Engineer: A tyrosine sits amid a patch of helices on our target, a CBS domain-containing protein, and an 85-residue minibinder is modelled against it.

The target sequence is: MRSIKVRDCMTPQVITIPPTMEVVEAIRILLENDITAVPVVDENGGLVGILSETDCLQGTLMGGYFSQEGSIVGESMTRDVLTVSPYDDIITAYEHFMKAHAFRVPVIEDSALVGMLSPKDVMSAVLEFYETPTTHKAV

The starting binder is: GLSRRERERRRMPRWGRYFMLAFKYARRVVGDPDEDDEDDEEDRISPSEEAELMEVFRTEPRYRYIFRGLRELFRERKRERRRRQ

The two are predicted to dock like this:
């Protein structure tokens, strides 16, 4: 049986936001796209952080009662970002999710953001490979 | 009670939790000597998590297939690591 790689199951079309965006607008993007985290990239496309629903809730909704709502993404985002390679096997990639308690991680190749990987992507890949009891892809 | 951080982690969708349980169980069943010395308790499957997974296997049979797939992927990674030393 062959290993399944991150590139085989990642989501390659990545919605991103800049660190200068207001957090309120970032919340709208998360909700409109039904995603729980979004990578933050600079003007050159370099990954500088990740903004989660939890980051948004802790940074703006908890403080919005007493403060301005003009917080920017760069102030609320997580900067120490767990990432994976498209060439990692999905077992190793999923272990990173568990250890970091991450729900969605950027896929980086040569310093470029090339996709996102979620536990759902890993589960779908495993299910597709083993739900077909015939010898389909069982070489 | 649960801490605020623990409650936030428990917000994962139910399919994500069941997959995580199957993953932890497959890792334990296959065993990986490189993994055992630094894991915290949260990374290991607890007896209560194992019981939950057994109920999931009974009520949602697709997770049995997921477990079998995960087990084979863990076995393949273990073979590859032994070849590399």
């Amino acid at each position: 049986m062959r290993s399944i790689k991150v590139r085989d199951c990642m989501t390659p079309q990545v919605i991103t936001i800049p660190p200068t965006m207001e957090v309120v607008e970032a919340i709208r993007i998360l909700l409109e796209n039904d995603i729980t985290a979004v990578p933050v990239v600079d003007e050159n496309g370099g990954l500088v952080g990740i903004l989660s629903e939890t980051d948004c809730l802790q940074g703006t909704l908890m403080g919005g009662y007493f403060s301005q709502e003009g917080s920017i993404v760069g102030e609320s985002m997580t900067r120490d970002v767990l990432t994976v390679s498209p060439y990692d096997d999905i077992i190793t990639a999923y272990e990173h999710f568990m250890k970091a308690h991450a729900f969605r991680v950027p896929v980086i190749e040569d310093s470029a953001l090339v996709g996102m990987l979620s536990p759902k992507d890993v589960m779908s890949a495993v299910l597709e490979f083993y739900e077909t009891p015939t010898t389909h892809k069982a070489v | 009670g649960l801490s605020r951080r623990e409650r936030e982690r428990r917000r994962m969708p139910r399919w994500g939790r069941y997959f995580m349980l199957a993953f932890k169980y497959a890792r334990r069943v296959v065993g990986d000597p490189d993994e055992d010395d630094e894991d915290d308790e949260e990374d290991r499957i607890s007896p209560s998590e194992e019981a939950e997974l057994m109920e999931v296997f009974r009520t949602e049979p697709r997770y049995r297939y997921i477990f079998r797939g995960l087990r084979e992927l863990f076995r393949e990674r273990k073979r590859e690591r032994r070849r590399r030393q």

How do the two meet?

Analyst: All structures and outcomes here are computed predictions, not measurements. That tyrosine is the target's Tyr94. From the binder's second helix, Phe19 and Phe23 rest against it, and Trp15 lies on the target's Lys120 and Met123. From the fourth helix, Leu73, Phe74 and Arg77 gather around the target's Ile91, while Ile66 and Leu70 meet its Leu127 and Val126, respectively.

Engineer: With the start as the current lead, what happens to affinity with Phe23→Lys + Phe74→Trp?

Analyst: Predicted affinity falls sharply. Phe23 lies across the target's Ile91, Tyr94, Glu95 and Met98, and Phe74 touches Ile91, but this candidate has no reliable docking. A charge on that largely nonpolar patch could be costly, as could a larger ring at 74. The two effects cannot be separated.

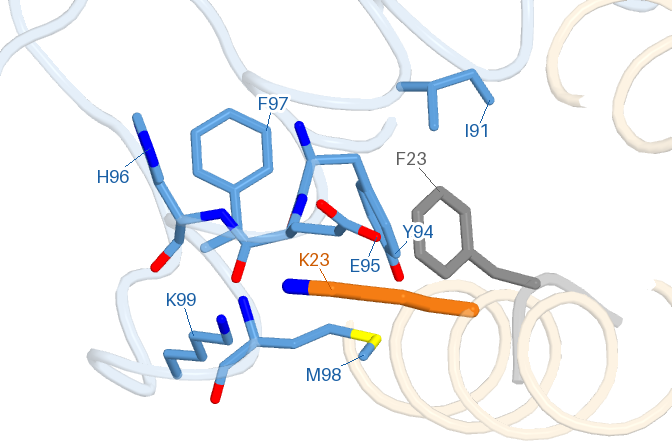
Phe23→Lys overlaid on the earlier pose near the target's Ile91, Tyr94, Glu95 and Met98, with the old side chain gray, the new orange and target residues blue. These views use one predicted model apiece and draw its polar contacts as dashes; the description keeps to bonds found in a majority of the models.

Engineer: What is the expected outcome of Phe23→Trp?

Analyst: Probably diminished binding. The phenylalanine's contacts give way to an uncertain placement. Tryptophan is still aromatic, so I infer that size and shape matter in this spot too.

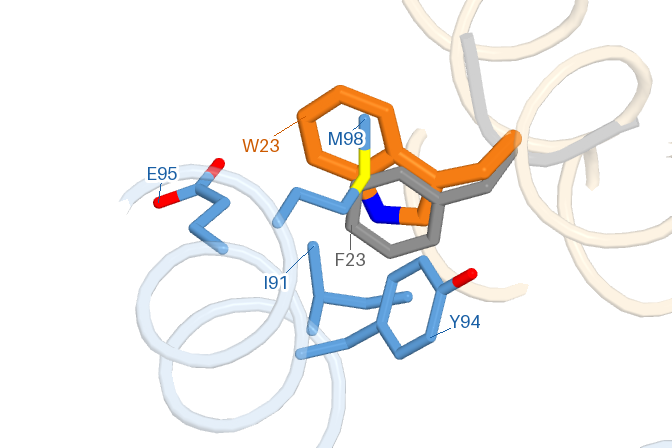
Phe23→Trp beside the target's Ile91, Tyr94, Glu95 and Met98.

Engineer: Where does Leu73→Arg stand relative to the current lead?

Analyst: Far behind in predicted binding. Leu73 nestles among the target's Ile4, Ile90 and Ile91, whereas the arginine candidate finds no dependable position. Isoleucines offer nothing to compensate a buried charge, which likely explains the loss.

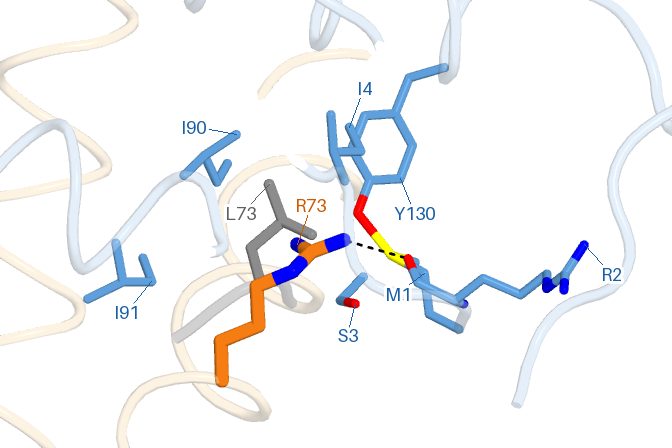
Leu73→Arg among the target's Ile4, Ile90 and Ile91.

Engineer: Does Met20→Phe + Phe74→Ile still hold onto the target as well?

Analyst: No, it is predicted to hold on less well. Met20, in the second helix, only grazes the target's Tyr94 and Met98, and Phe74 leans on Ile91. The new contacts are uncertain. A rigid ring may crowd position 20, or the smaller isoleucine may fall short of Ile91.

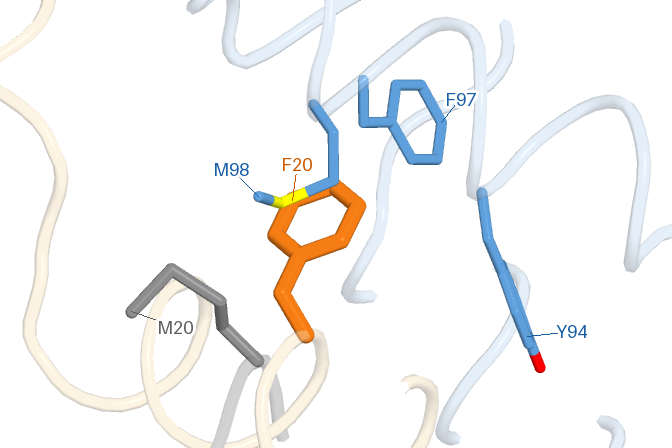
Met20→Phe near the target's Tyr94, Phe97 and Met98.

Engineer: Does Met20→Ile bind less well than the current lead?

Analyst: Yes, less well in the prediction, and without a trustworthy arrangement. Methionine's faint contact with the target's Tyr94 and Met98 hardly explains that. Possibly a branched side chain suits this helical position poorly.

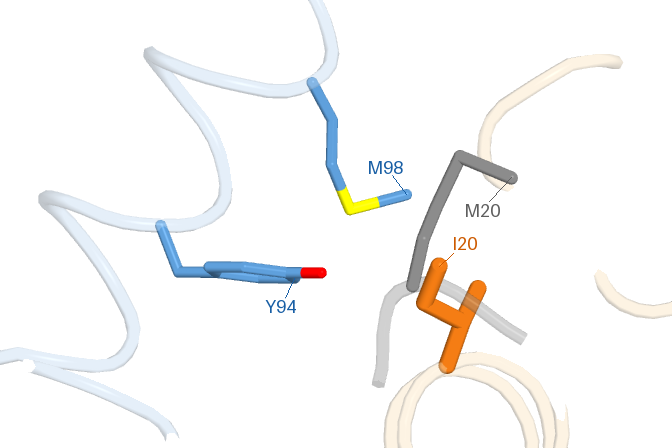
Met20→Ile beside the target's Tyr94 and Met98.

Engineer: Tell me if Arg9→Tyr + Arg77→Tyr compromises binding.

Analyst: Yes, predicted binding is compromised. Arg9, in the first helix, has no lasting partner on the target, but Arg77 rests on Ile91, hydrogen-bonds to Thr92 and forms a salt bridge with Glu95. The candidate cannot be placed reliably. Losing that charge pair is a plausible cause, though Arg9 changes too.

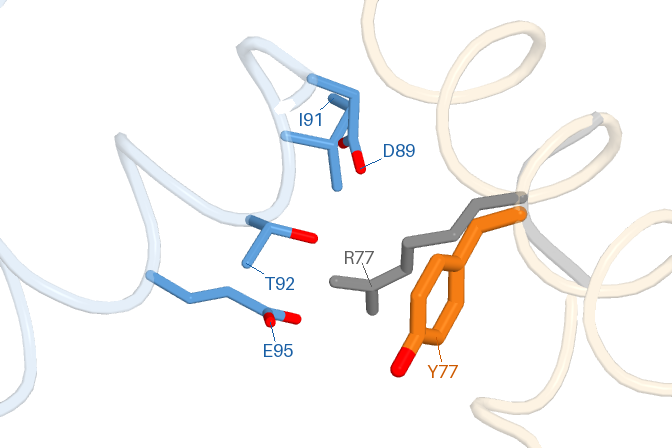
Arg77→Tyr overlaid on the earlier pose near the target's Ile91, Thr92 and Glu95.

Engineer: What happens to affinity when Trp15→Thr + Phe19→Tyr is introduced?

Analyst: Computed affinity falls. Trp15 covers the target's Lys120 and Met123, and Phe19 sits against Tyr94, Val122 and Met123. Where their replacements sit is unclear. Threonine offers much less surface, and tyrosine brings a hydroxyl into greasy surroundings, so either could be responsible.

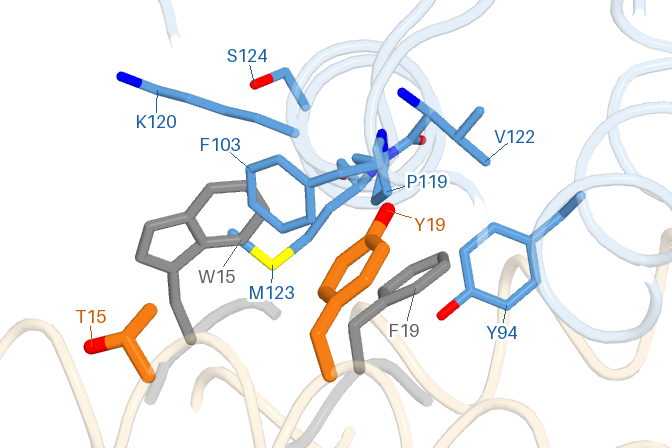
Trp15→Thr + Phe19→Tyr overlaid on the earlier pose near the target's Tyr94, Lys120, Val122 and Met123.

Engineer: What binding outcome is expected for Gly16→His?

Analyst: Probably much improved binding, and this candidate becomes the current lead. Gly16, in the second helix, scarcely reaches the target's Tyr94. Histidine hydrogen-bonds to it and presses against both Tyr94 and Pro119, so its ring seems to fill a gap while supplying a polar partner. The binder also shifts, and its Glu72 gains contact with the target's Tyr130.

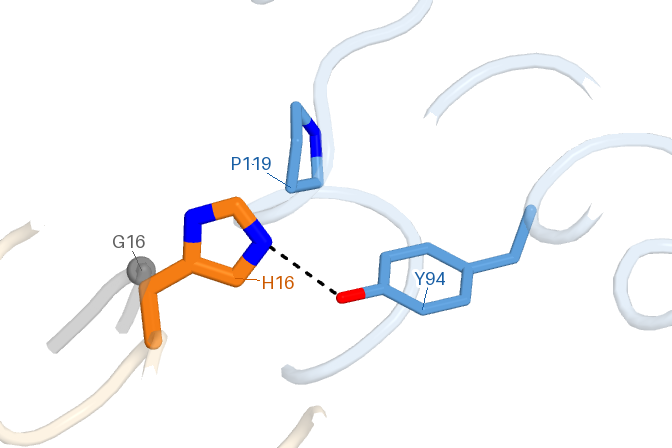
Gly16→His beside the target's Tyr94 and Pro119.

Engineer: Where does Phe19→Tyr + Met20→Gly stand against that lead?

Analyst: Far behind in modelled binding. In the lead, Phe19 touches the target's Tyr94, Val122, Met123 and Val126, and Met20 now rests on Met98. No convincing complex emerges for the candidate. The hydroxyl may be hard to bury, while glycine removes a side chain and tends to loosen helices.

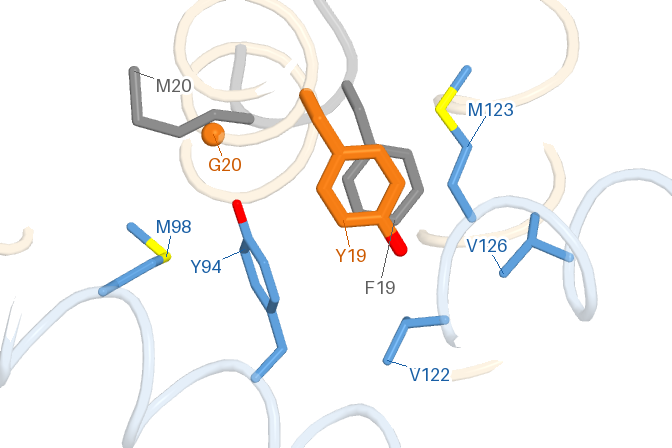
Phe19→Tyr + Met20→Gly near the target's Tyr94, Met98, Val122 and Met123.

Engineer: Does His16→Ala + Met20→Gln hold on as well as before?

Analyst: No, its predicted hold is weaker. Alanine loses the hydrogen bond and packing at the target's Tyr94, along with Pro119, whereas glutamine keeps methionine's contact with Met98. That points toward position 16 without isolating it. Elsewhere, the binder's Leu73 replaces Glu72 against the target's Tyr130, and its Glu76 leaves the target's Met1.

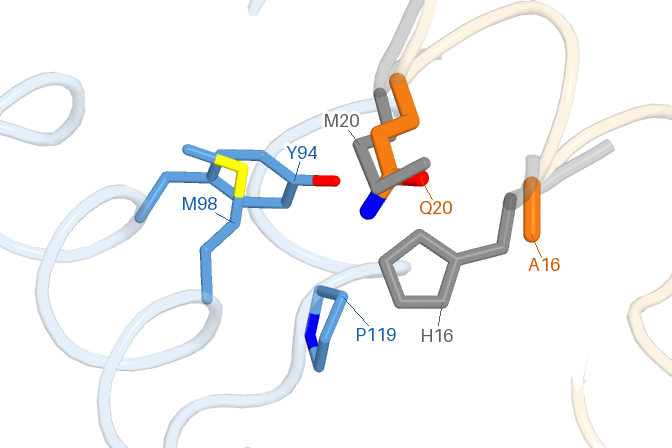
His16→Ala + Met20→Gln near the target's Tyr94, Met98 and Pro119.

Engineer: Does Asp43→Leu + Glu72→Trp bind less well than the current lead?

Analyst: No, it is predicted to bind better, and both substitutions join His16 in the current lead. Asp43, in a binder loop, merely brushes the target's Lys99, while leucine lies against Glu95, Met98 and Lys99. Position 72 trades the target's Tyr130 for Met1 and Phe129. Either substitution could help by burying nonpolar surface. The binder's Lys24 also gains contact with Met98, and its Arg84 nears the target's like-charged Lys5.

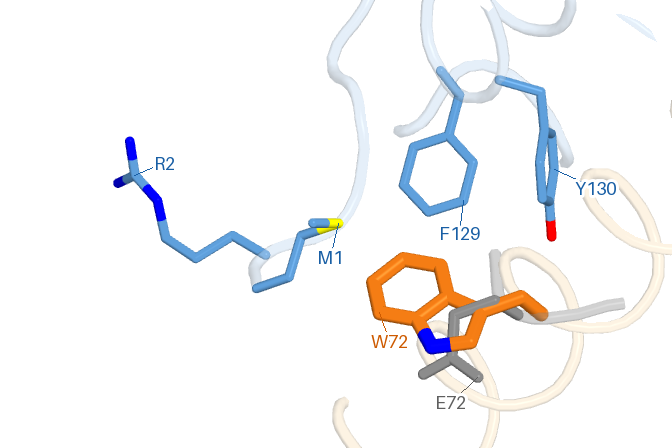
Glu72→Trp near the target's Met1, Phe129 and Tyr130.

Engineer: Tell me whether Tyr65→Leu compromises binding.

Analyst: No, predicted binding is about the same, and the lead keeps tyrosine. Tyr65, in the fourth helix, touches the target's terminal Val139, while leucine only skims Tyr130. The binder's Arg84 also moves off the target's Lys5. The terminal contact appears dispensable.

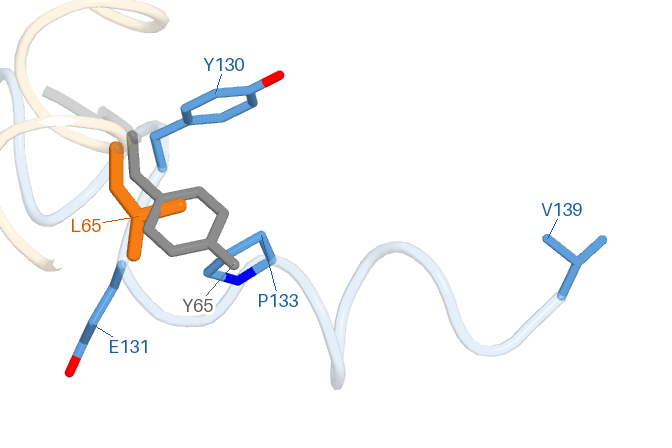
Tyr65→Leu near the target's Tyr130 and Val139.

Engineer: What happens to affinity with Trp15→Asp + His16→Phe?

Analyst: Predicted affinity drops steeply. Trp15 spans the target's Pro119, Lys120 and Met123, but aspartate hardly reaches Met123. Phe16 settles on Lys120 and Met123, giving up histidine's partners, Tyr94 and Pro119. Both the lost tryptophan surface and the lost hydrogen bond may contribute.

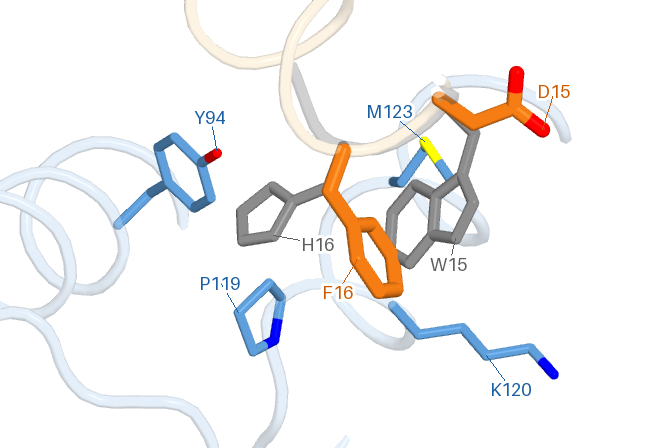
Trp15→Asp + His16→Phe near the target's Tyr94, Pro119, Lys120 and Met123.

Engineer: What is the expected outcome of Lys24→Leu?

Analyst: Probably unchanged binding, so the lead stays. Either side chain reaches from the second helix to the target's Met98, suggesting that this contact needs no charge. Other contacts lapse without evident net cost: the binder's Phe23, Arg77 and Glu80 part from the target's Met98, Asp89 and Lys5, respectively.

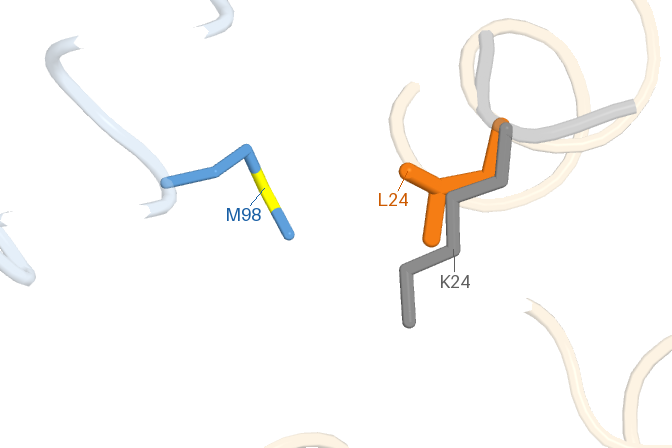
Lys24→Leu beside the target's Met98.

Engineer: Where does Arg68→Phe + Arg77→His stand relative to the current lead?

Analyst: Far behind in computed binding. Position 68, in the fourth helix, goes from no stable contact to a glancing one with the target's Tyr130. His77 still touches the target's Asp89 and Ile91, and hydrogen-bonds to Asp89, but loses arginine's Thr92 hydrogen bond and Glu95 salt bridge. The binder's Glu80 also approaches the like-charged Asp89. Histidine may lack the needed reach and charge, though Phe68 could share the blame.

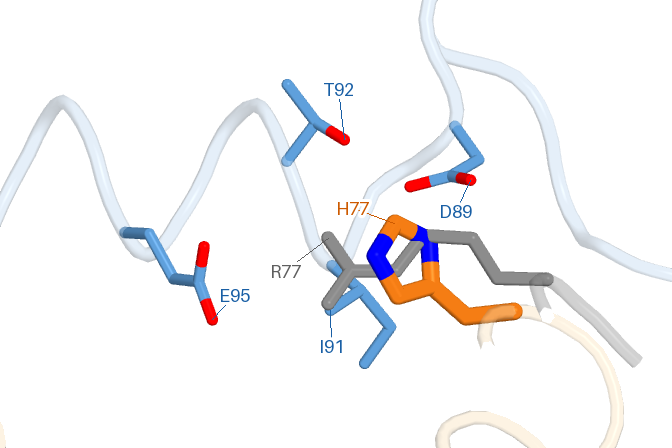
Arg77→His near the target's Asp89, Ile91, Thr92 and Glu95.

Engineer: Does Leu73→Ile hold onto the target as well as before?

Analyst: No, it is expected to hold on less well. Isoleucine keeps the target's Ile4 and Ile91 but loses Ile90, so moving one branch seems enough to spoil the fit. Meanwhile, the binder's Glu42 gains the target's His101, and its Glu76 and Arg84 leave the target's Ser3 and Lys5.

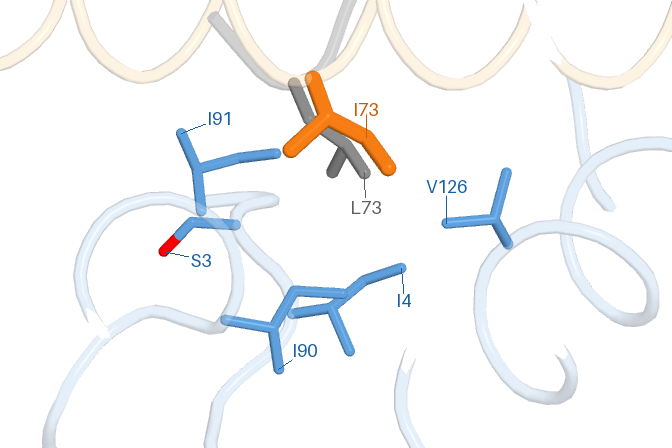
Leu73→Ile among the target's Ile4, Ile90 and Ile91.

Engineer: Does Trp72→Glu bind less well than the current lead?

Analyst: No, about as well by prediction, and the lead retains tryptophan. Glutamate keeps the target's Met1 and gives up Phe129. Because this restores the original residue while leaving Leu43 in place, the earlier paired gain probably comes mainly from Asp43→Leu.

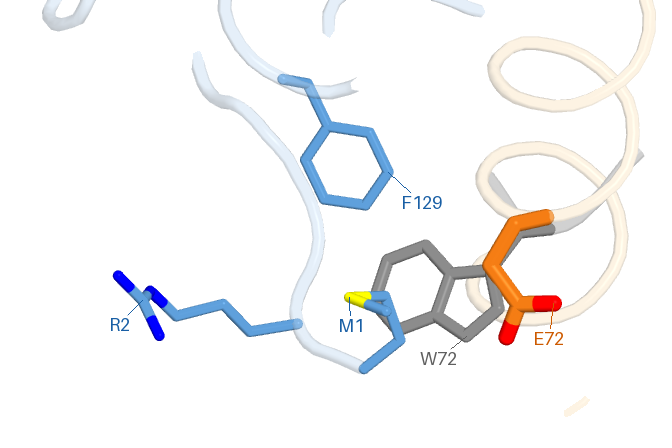
Trp72→Glu near the target's Met1, Arg2 and Phe129.

Engineer: Tell me if Arg27→Phe + Arg77→Met compromises binding.

Analyst: Yes, predicted binding is badly compromised. Arg27, in the second helix, and Arg77 both form salt bridges with the target's Glu95. Neither replacement can do so, and the candidate has no credible placement. Positive charge near Glu95 seems important, though each arginine's share is unresolved.

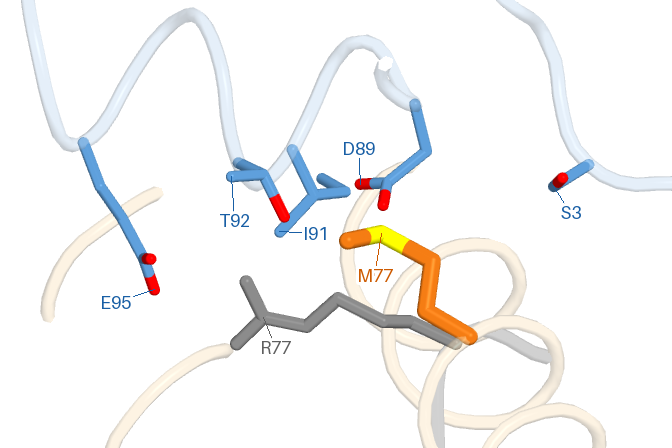
Arg77→Met overlaid on the earlier pose near the target's Asp89, Ile91, Thr92 and Glu95.

Engineer: Which candidate ranks best overall?

Analyst: The one carrying Gly16→His + Asp43→Leu + Glu72→Trp. It is predicted to bind far better than the start, with a confidently modelled interface.

Its sequence is: GLSRRERERRRMPRWHRYFMLAFKYARRVVGDPDEDDEDDEELRISPSEEAELMEVFRTEPRYRYIFRGLRWLFRERKRERRRRQ

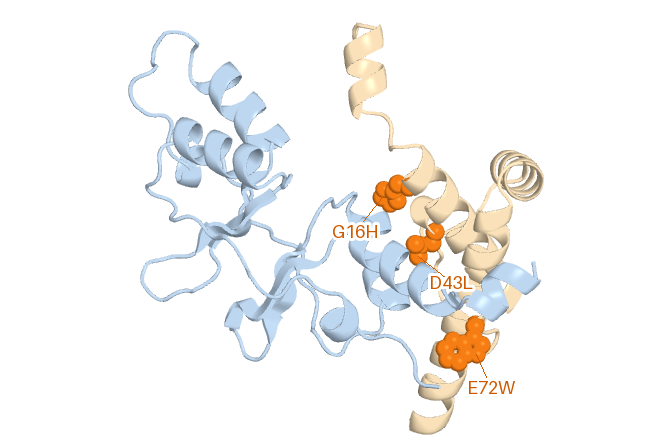
The whole final complex, with the target pale blue, the binder pale orange and the side chains that differ from the start as orange spheres.

Engineer: What does this target want from a binder?

Analyst: The predictions favor a closely fitted nonpolar core with well-placed polar partners. The clearest gain comes from histidine at binder position 16, which packs against the target's Tyr94 and hydrogen-bonds to it. They favor phenylalanine at 23 and leucine at 73, where even tryptophan and isoleucine, respectively, do worse. Methionine is preferred to isoleucine at 20, and leucine at 43 appears to extend the packing over the target's Met98.

Paired substitutions suggest, less firmly, keeping the binder's aromatic Trp15, Phe19 and Phe74, along with Arg27 and Arg77 facing the target's Glu95. Binder positions 24, 65 and 72 tolerate the alternatives tried. The predictions argue against putting charges into the core, reshaping its snug side chains, or stripping away the polar partners of the target's Tyr94 and Glu95.